# Single mutations in a nanobody directed at a bacterial GIY-YIG protein

A tryptophan on a strand of the target, a bacterial GIY-YIG domain-containing protein, lay at the heart of the modelled site, where two loops of a 119-residue nanobody converged on it.

Target sequence: MNRAWIYIVLCSDGSYYVGSTTDLEQRINDHNSSRYEGYTSSRLPVKLLWSSEFSDIRYAFEYERKIKKWSRAKKEALMRGDYDLLHILSRSTAMKERRSV

Starting nanobody: QVQLQESGGGLVQPGGSLRLSCAASGFTFRLYNMYWVRQAPEKGLEWVSTIFPEGDTTYYKDSVKGRFTVSRDNAKNTLYLQMNSLKPEDAAQYYCATNLGSPTGALYRGQGTQVTVSS

Backbone model:
């Protein structure tokens, strides 16, 4: 069983970056040492704002891909834990039927 | 192995104060955003407060702003909620929580601690 994370960082330009990893602390260090090429390499330093842990890396990859496409408002609702707002912003029939937190 | 254990609840008069604590174990606490949620009788879970991993960014439900203060001590793996000017509508079972698993599913939470505000 392998531990995996999805995470959201704040970039230096105020944007959010969503990623996934099997070693969260090392990945944040890689971002900030310019060892991780891509979106964040021109927007350093990054600051960890939010994470969620999985016991199955495939679920972490799947959720990373979904959350990466979310609006800024949805990402902020997620990080804040505002599930009522997140549900409204998601507009899912299945999620609409779940009215608890 | 992950455990969240809330304490500090009790009976208090309106206008009183309580400080809740949450002891965390089984995960690297300093890397996780933490939440306080509450549940009153006949109601669903209600978000109360959020604190980011480094403790420098906090959010509150509007009805508790200015009365509640969330904080954390990452060296002690402990989350706190200072509740001042308590009102009858604040009476609830209070839970600390964090993300484990689906980000759109229910948060992982402890067993809770009861806060009762009696007139």
């Amino acid at each position: 069983m392998n531990r995996a994370w999805i995470y959201i960082v704040l970039c230096s330009d105020g944007s959010y970056y969503v990623g996934s990893t099997t070693d969260l602390e090392q990945r944040i260090n890689d971002h900030n040492s310019s060892r991780y090429e891509g979106y964040t390499s021109s927007r350093l330093p990054v600051k960890l704002l939010w994470s969620s842990e999985f016991s199955d890396i495939r679920y972490a990859f799947e959720y990373e891909r979904k959350i990466k496409k979310w609006s800024r408002a949805k990402k902020e609702a997620l990080m804040r834990g505002d599930y009522d707002l997140l549900h409204i912003l998601s507009r899912s029939t299945a999620m609409k039927e779940r009215r608890s937190v | 192995q992950v455990q969240l254990q809330e304490s500090g609840g009790g009976l208090v008069q309106p206008g009183g104060s309580l400080r809740l604590s949450c002891a965390a174990s089984g995960f690297t606490f300093r890397l996780y955003n933490m939440y306080w949620v509450r549940q009153a009788p006949e109601k669903g879970l209600e978000w109360v407060s959020t604190i980011f991993p480094e403790g420098d960014t906090t959010y509150y439900k509007d009805s508790v702003k200015g009365r509640f203060t969330v904080s954390r001590d990452n060296a002690k793996n402990t989350l706190y909620l200072q509740m001042n000017s308590l009102k009858p509508e604040d009476a609830a079972q209070y839970y600390c929580a964090t993300n484990l698993g689906s980000p759109t599913g229910a948060l992982y939470r402890g067993q809770g601690t009861q806060v009762t505000v009696s007139s």

Residues were numbered sequentially along each chain, without an antibody numbering scheme. The tryptophan, target Trp50, met binder Asn33 and Tyr35 from CDR1 and binder Asn99 and Pro103 from CDR3, while CDR2 covered target Lys47 to Leu49, Met79 and Arg80. All structures and outcomes came from computational prediction, and none was confirmed by experiment. Each candidate carried one binder mutation and was compared with the parent sequence, the best design at that point.

1. The mutation p.Leu107Phe enlarged a CDR3 leucine that only grazed target Tyr83. Predicted binding was greatly reduced, and the parent sequence was kept. The candidate could not be placed on the target with confidence. The rigid ring may have been hard to accommodate, but so slight an original contact did not explain the size of the loss.

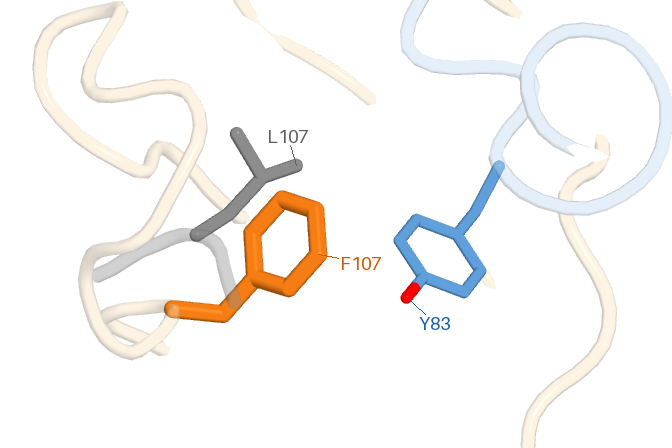
Binder p.Leu107Phe beside target Tyr83, with the old side chain in gray, the new one in orange and the target residue in blue. Throughout, dashed lines are the polar contacts of just the one model drawn; only those that persist from model to model count as bonds in the text.

2. In CDR1, p.Tyr32Asp replaced a tyrosine that hydrogen-bonded to target Trp5 and Glu53. The mutation was predicted to be harmful and was dropped. No reliable arrangement of the complex emerged, although repulsion between the new carboxylate and target Glu53 was a plausible cause.

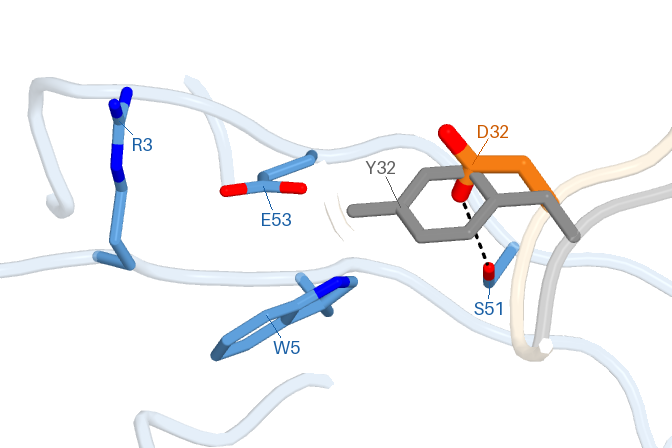
Binder p.Tyr32Asp with target Arg3, Trp5, Ser51 and Glu53.

3. Binder Tyr35 hydrogen-bonded to target Trp50 and the Met79 backbone and rested against target Arg80 and Gly81; p.Tyr35Val put a short, branched side chain in its place. Predicted affinity was lower, so the tyrosine stayed. The candidate's position on the target was uncertain. Valine presumably lacked both the reach and the hydroxyl for those contacts.

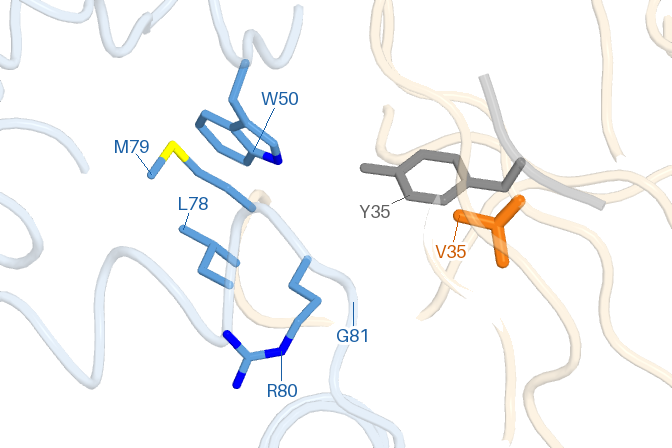
Binder p.Tyr35Val among target Trp50 and Leu78 to Gly81.

4. With p.Leu31Lys, a charge entered CDR1 where leucine had nestled against target Leu24 and Leu48 and bonded through its backbone to target Ser51. Predicted binding was sharply reduced, and the candidate was set aside. It yielded no dependable model of the complex. Burying a charged amine beside two leucines would probably have been costly.

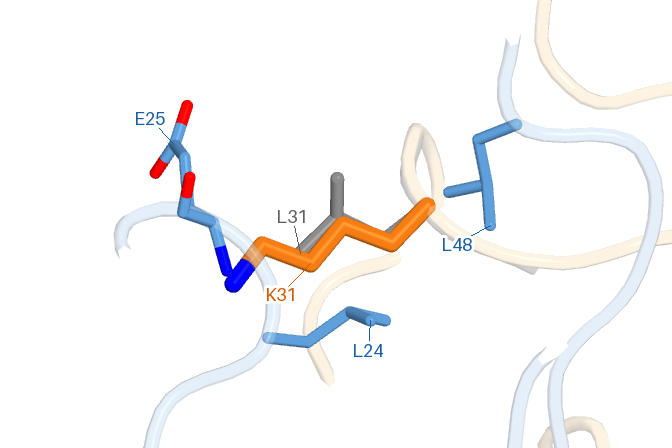
Binder p.Leu31Lys, laid onto the earlier design's pose, with target Leu24, Glu25 and Leu48.

5. The CDR2 mutation p.Thr50Tyr changed a threonine that lay against target Arg80 and hydrogen-bonded to its backbone. It was predicted to be very harmful, and the parent sequence stood. No binding mode could be assigned with confidence. A small hydroxyl-bearing residue likely suited this close approach to the target backbone, where a tyrosine ring would have had little room.

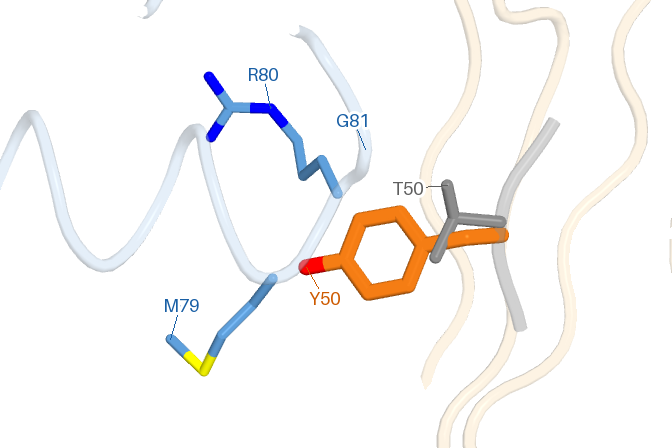
Binder p.Thr50Tyr next to target Met79, Arg80 and Gly81.

6. The mutation p.Tyr32Phe removed only the hydroxyl from the tyrosine that bonded to target Trp5 and Glu53. Predicted affinity was lower, and the change was not kept. Phenylalanine leaned on target Glu53 but formed neither hydrogen bond, which suggested that a bulky ring without a polar tip was a poor match for these neighbours.

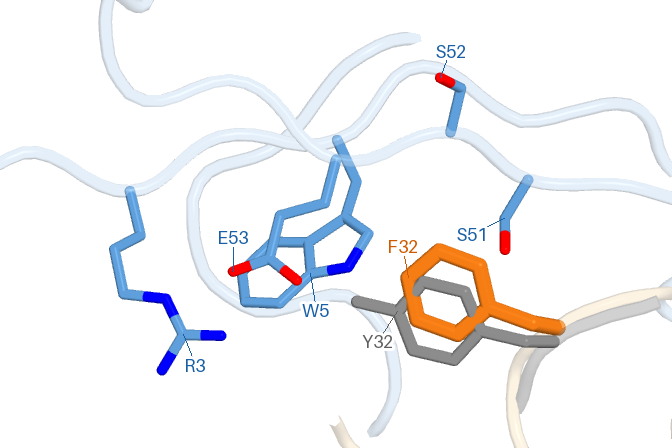
Binder p.Tyr32Phe with target Arg3, Trp5 and Ser51 to Glu53.

7. In p.Tyr35Gln, a flexible amide replaced the ring that engaged target Trp50 and Met79 to Gly81. Predicted binding was greatly reduced, leaving the parent sequence in place. The modelled complex was too uncertain to interpret. Hydrogen-bonding capacity alone was apparently no substitute for a flat ring holding its hydroxyl at a fixed distance.

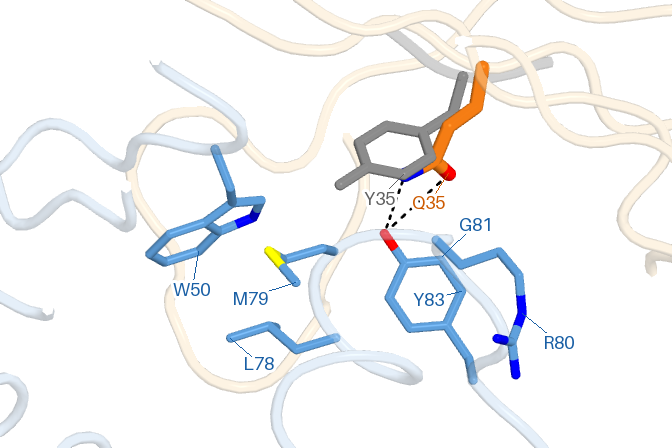
Binder p.Tyr35Gln facing target Trp50, Leu78 to Gly81 and Tyr83.

8. Binder Asn33 sat against target Trp50 and hydrogen-bonded to the backbone of target Ser51; p.Asn33Phe made it large and nonpolar. Predicted affinity was much lower, and asparagine was retained. The candidate found no convincing placement. Phenylalanine could not offer a side-chain hydrogen bond and may also have crowded the target strand.

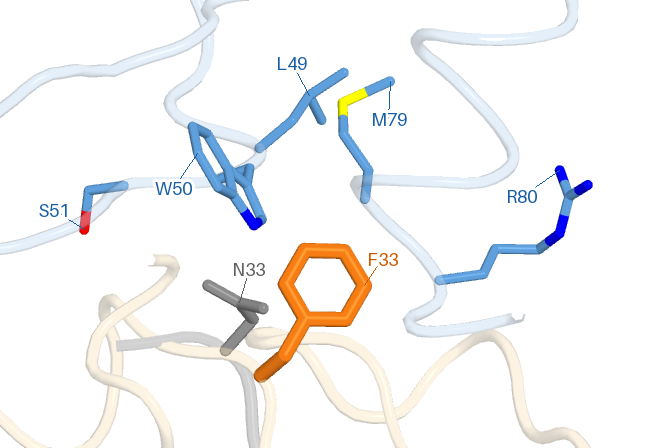
Binder p.Asn33Phe with target Leu49 to Ser51, Met79 and Arg80.

9. The mutation p.Ala106Gly removed a methyl group from a CDR3 residue that had no stable contact with the target. Predicted binding was improved, and this candidate became the parent sequence. Glycine made no lasting contact either, but binder Asn33 gained a hydrogen bond to the backbone of target Leu49. The effect seemed indirect, perhaps arising from greater backbone freedom in CDR3.

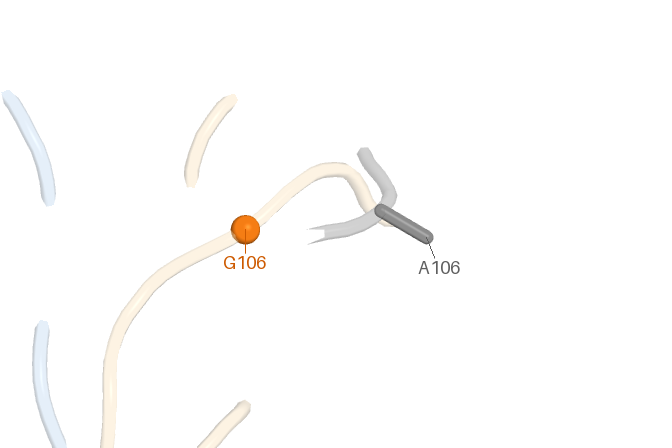
Binder p.Ala106Gly, with the old binder laid onto the new pose and no target residue near enough to draw.

10. Also in CDR3, p.Ser102Asp replaced a serine that had bonded to target Tyr63 in the starting model but only brushed target Glu53 and Phe54 in the current parent. The mutation was predicted to be helpful and was carried forward. Aspartate lay against target Tyr63 and hydrogen-bonded to it. A carboxylate is a good acceptor for a tyrosine hydroxyl, and it probably held this contact more firmly than serine had.

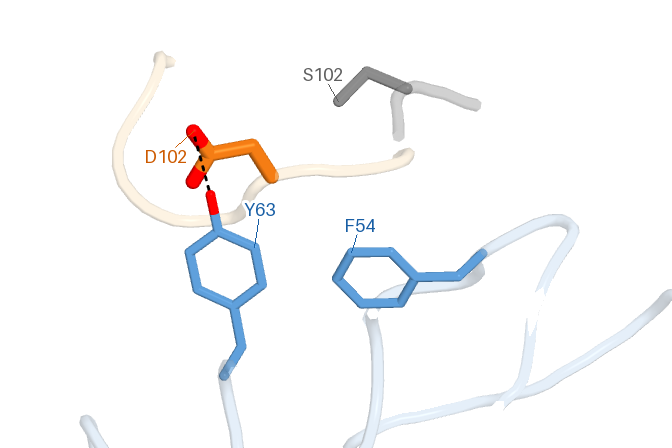
Binder p.Ser102Asp with target Phe54 and Tyr63, the old binder laid onto the new pose.

11. In CDR1, p.Phe27Asn substituted a small polar residue for a ring in marginal contact with target Arg3 and Glu53. Predicted affinity was higher, and the mutation joined the parent sequence. Asparagine itself made no persistent target contact. Binder Leu31 gained packing against target Glu25, as did binder Tyr32 against target Trp5, while binder Tyr32 and Leu100 lost their packing against target Glu53. Removing the ring may have let CDR1 settle differently.

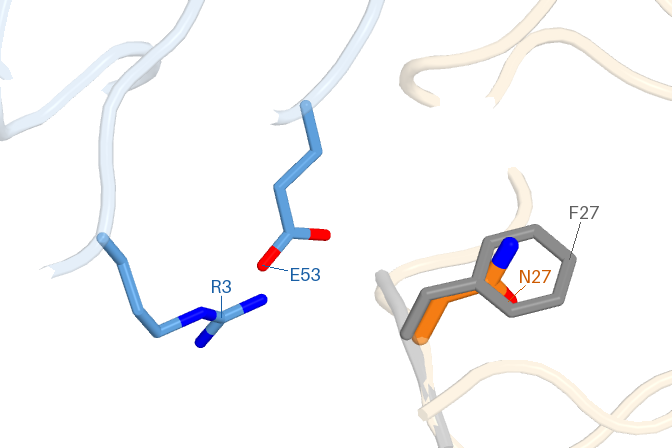
Binder p.Phe27Asn near target Arg3 and Glu53.

12. The mutation p.Tyr35Arg placed a long, charged side chain where tyrosine now bonded to the backbone of target Met79 and covered target Arg80 and Gly81. It was predicted to be strongly harmful and was discarded. Arginine kept only the contact with target Gly81. Binder Tyr32, Asn99 and Leu107 lost packing against target Trp5, Ser52 and Tyr83, respectively, although binder Asn27 gained a hydrogen bond to target Arg3 and binder Pro53 met target Leu48. Loss of the tyrosine's fit was again the likely cause, possibly compounded by positive charge near target Arg80.

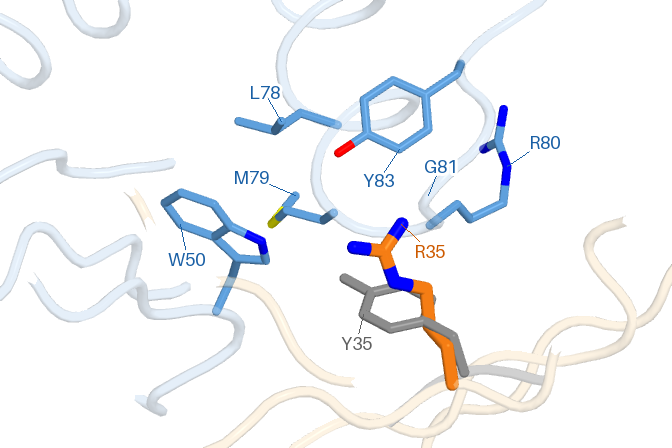
Binder p.Tyr35Arg among target Trp50, Leu78 to Gly81 and Tyr83.

13. Binder Tyr32, which bonded to target Trp5 and Glu53 and now also pressed against that tryptophan, was shortened by p.Tyr32Ser. Predicted binding was essentially unchanged, and the parent sequence was kept. Serine only skimmed target Ser51, while binder Asn33 traded a hydrogen bond to the backbone of target Met79 for one to that of target Ser51. The tyrosine's bonds thus appeared dispensable in this parent when a small, neutral, polar residue took its place.

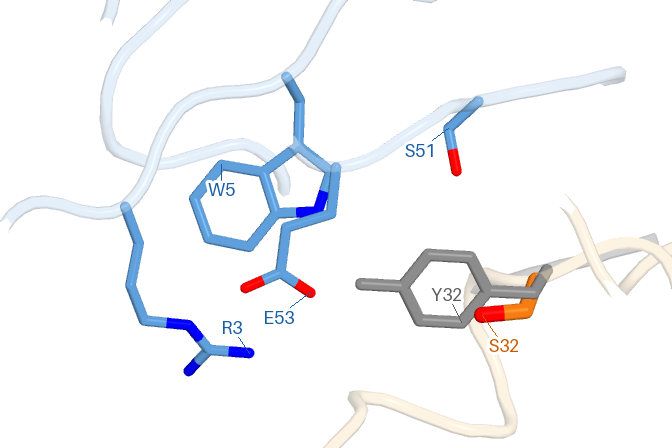
Binder p.Tyr32Ser with target Arg3, Trp5, Ser51 and Glu53.

14. With p.Tyr32Asn, an amide replaced the same partner of target Trp5 and Glu53. The mutation was predicted to be harmless but offered no clear gain and was not adopted. Asparagine made only glancing contact with target Serine 51. Its contrast with aspartate was consistent with a penalty for negative charge, although the two were tested in different parent sequences.

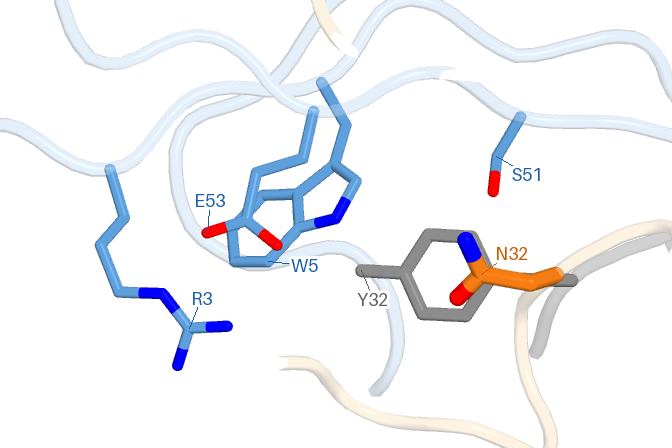
Binder p.Tyr32Asn beside target Arg3, Trp5, Ser51 and Glu53.

15. The CDR3 mutation p.Leu100Arg introduced a charge at a leucine that lightly touched target Ser52 and Glu53. Predicted affinity was about the same, and leucine stayed. Arginine touched the same residues just as lightly and formed no salt bridge with target Glu53, suggesting that this side chain contributed little.

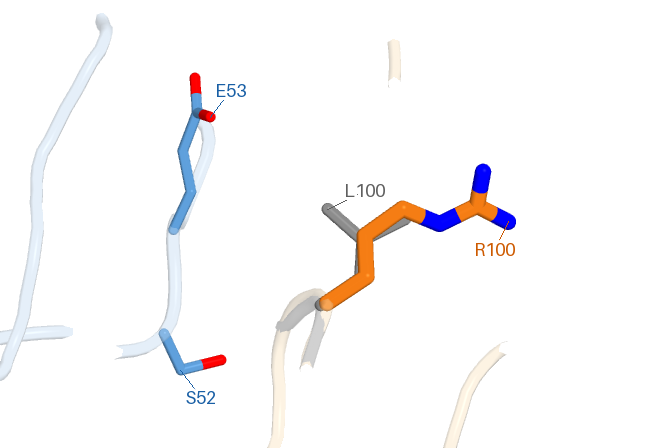
Binder p.Leu100Arg near target Ser52 and Glu53.

16. In CDR2, p.Tyr59Phe removed the hydroxyl from a ring lying against target Arg80. Predicted binding was effectively unchanged, and the parent sequence was retained. Phenylalanine preserved the packing, so the ring was probably the part that mattered for this contact.

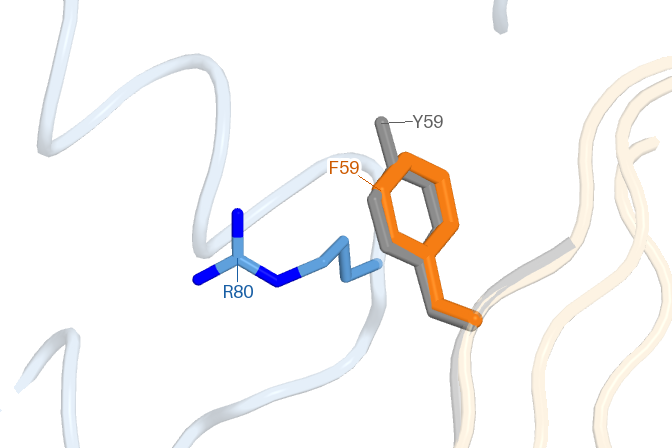
Binder p.Tyr59Phe against target Arg80.

The best design overall combined p.Phe27Asn, p.Ser102Asp and p.Ala106Gly. Its predicted binding was greatly improved over that of the starting nanobody, and its interface was modelled with confidence.

Final sequence: QVQLQESGGGLVQPGGSLRLSCAASGNTFRLYNMYWVRQAPEKGLEWVSTIFPEGDTTYYKDSVKGRFTVSRDNAKNTLYLQMNSLKPEDAAQYYCATNLGDPTGGLYRGQGTQVTVSS

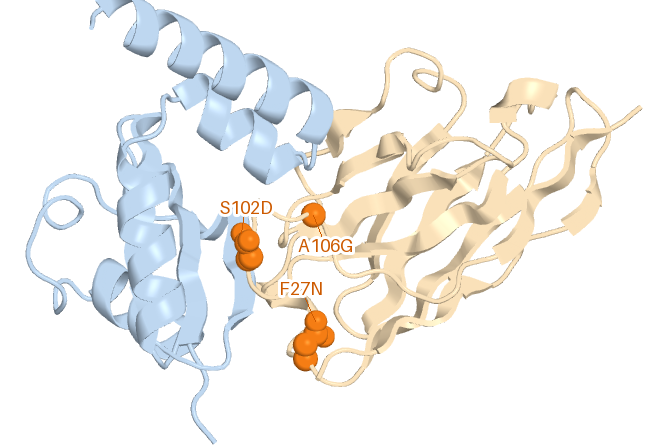
The whole final complex, with the target in pale blue, the binder in pale orange and the side chains that differ from the start as orange spheres.

The predictions favored a binder that followed the target strand around Trp50 while covering target Met79 to Gly81. The binder positions that appeared to carry this interface called for a nonpolar leucine at 31, a compact amide at 33, tyrosine at 35 and a small hydroxyl-bearing threonine at 50, with leucine preferred to phenylalanine at 107. The models also retained salt bridges from binder Arg30 to target Glu25 and from binder Asp56 to target Lys47, along with binder Pro103 against target Trp50, Tyr63 and Ile67, although these positions were never varied.

Predicted gains came from a carboxylate at binder position 102 facing target Tyr63, and from glycine at 106 and asparagine at 27, neither in stable contact with the target. Binder position 59 tolerated phenylalanine, 100 tolerated arginine, and 32 tolerated small neutral polar residues in the final parent. The predictions disfavored aspartate or phenylalanine at binder position 32 in the starting sequence, a positive charge at 31, aromatic bulk at 33 or 50, and every replacement tried for binder Tyr35.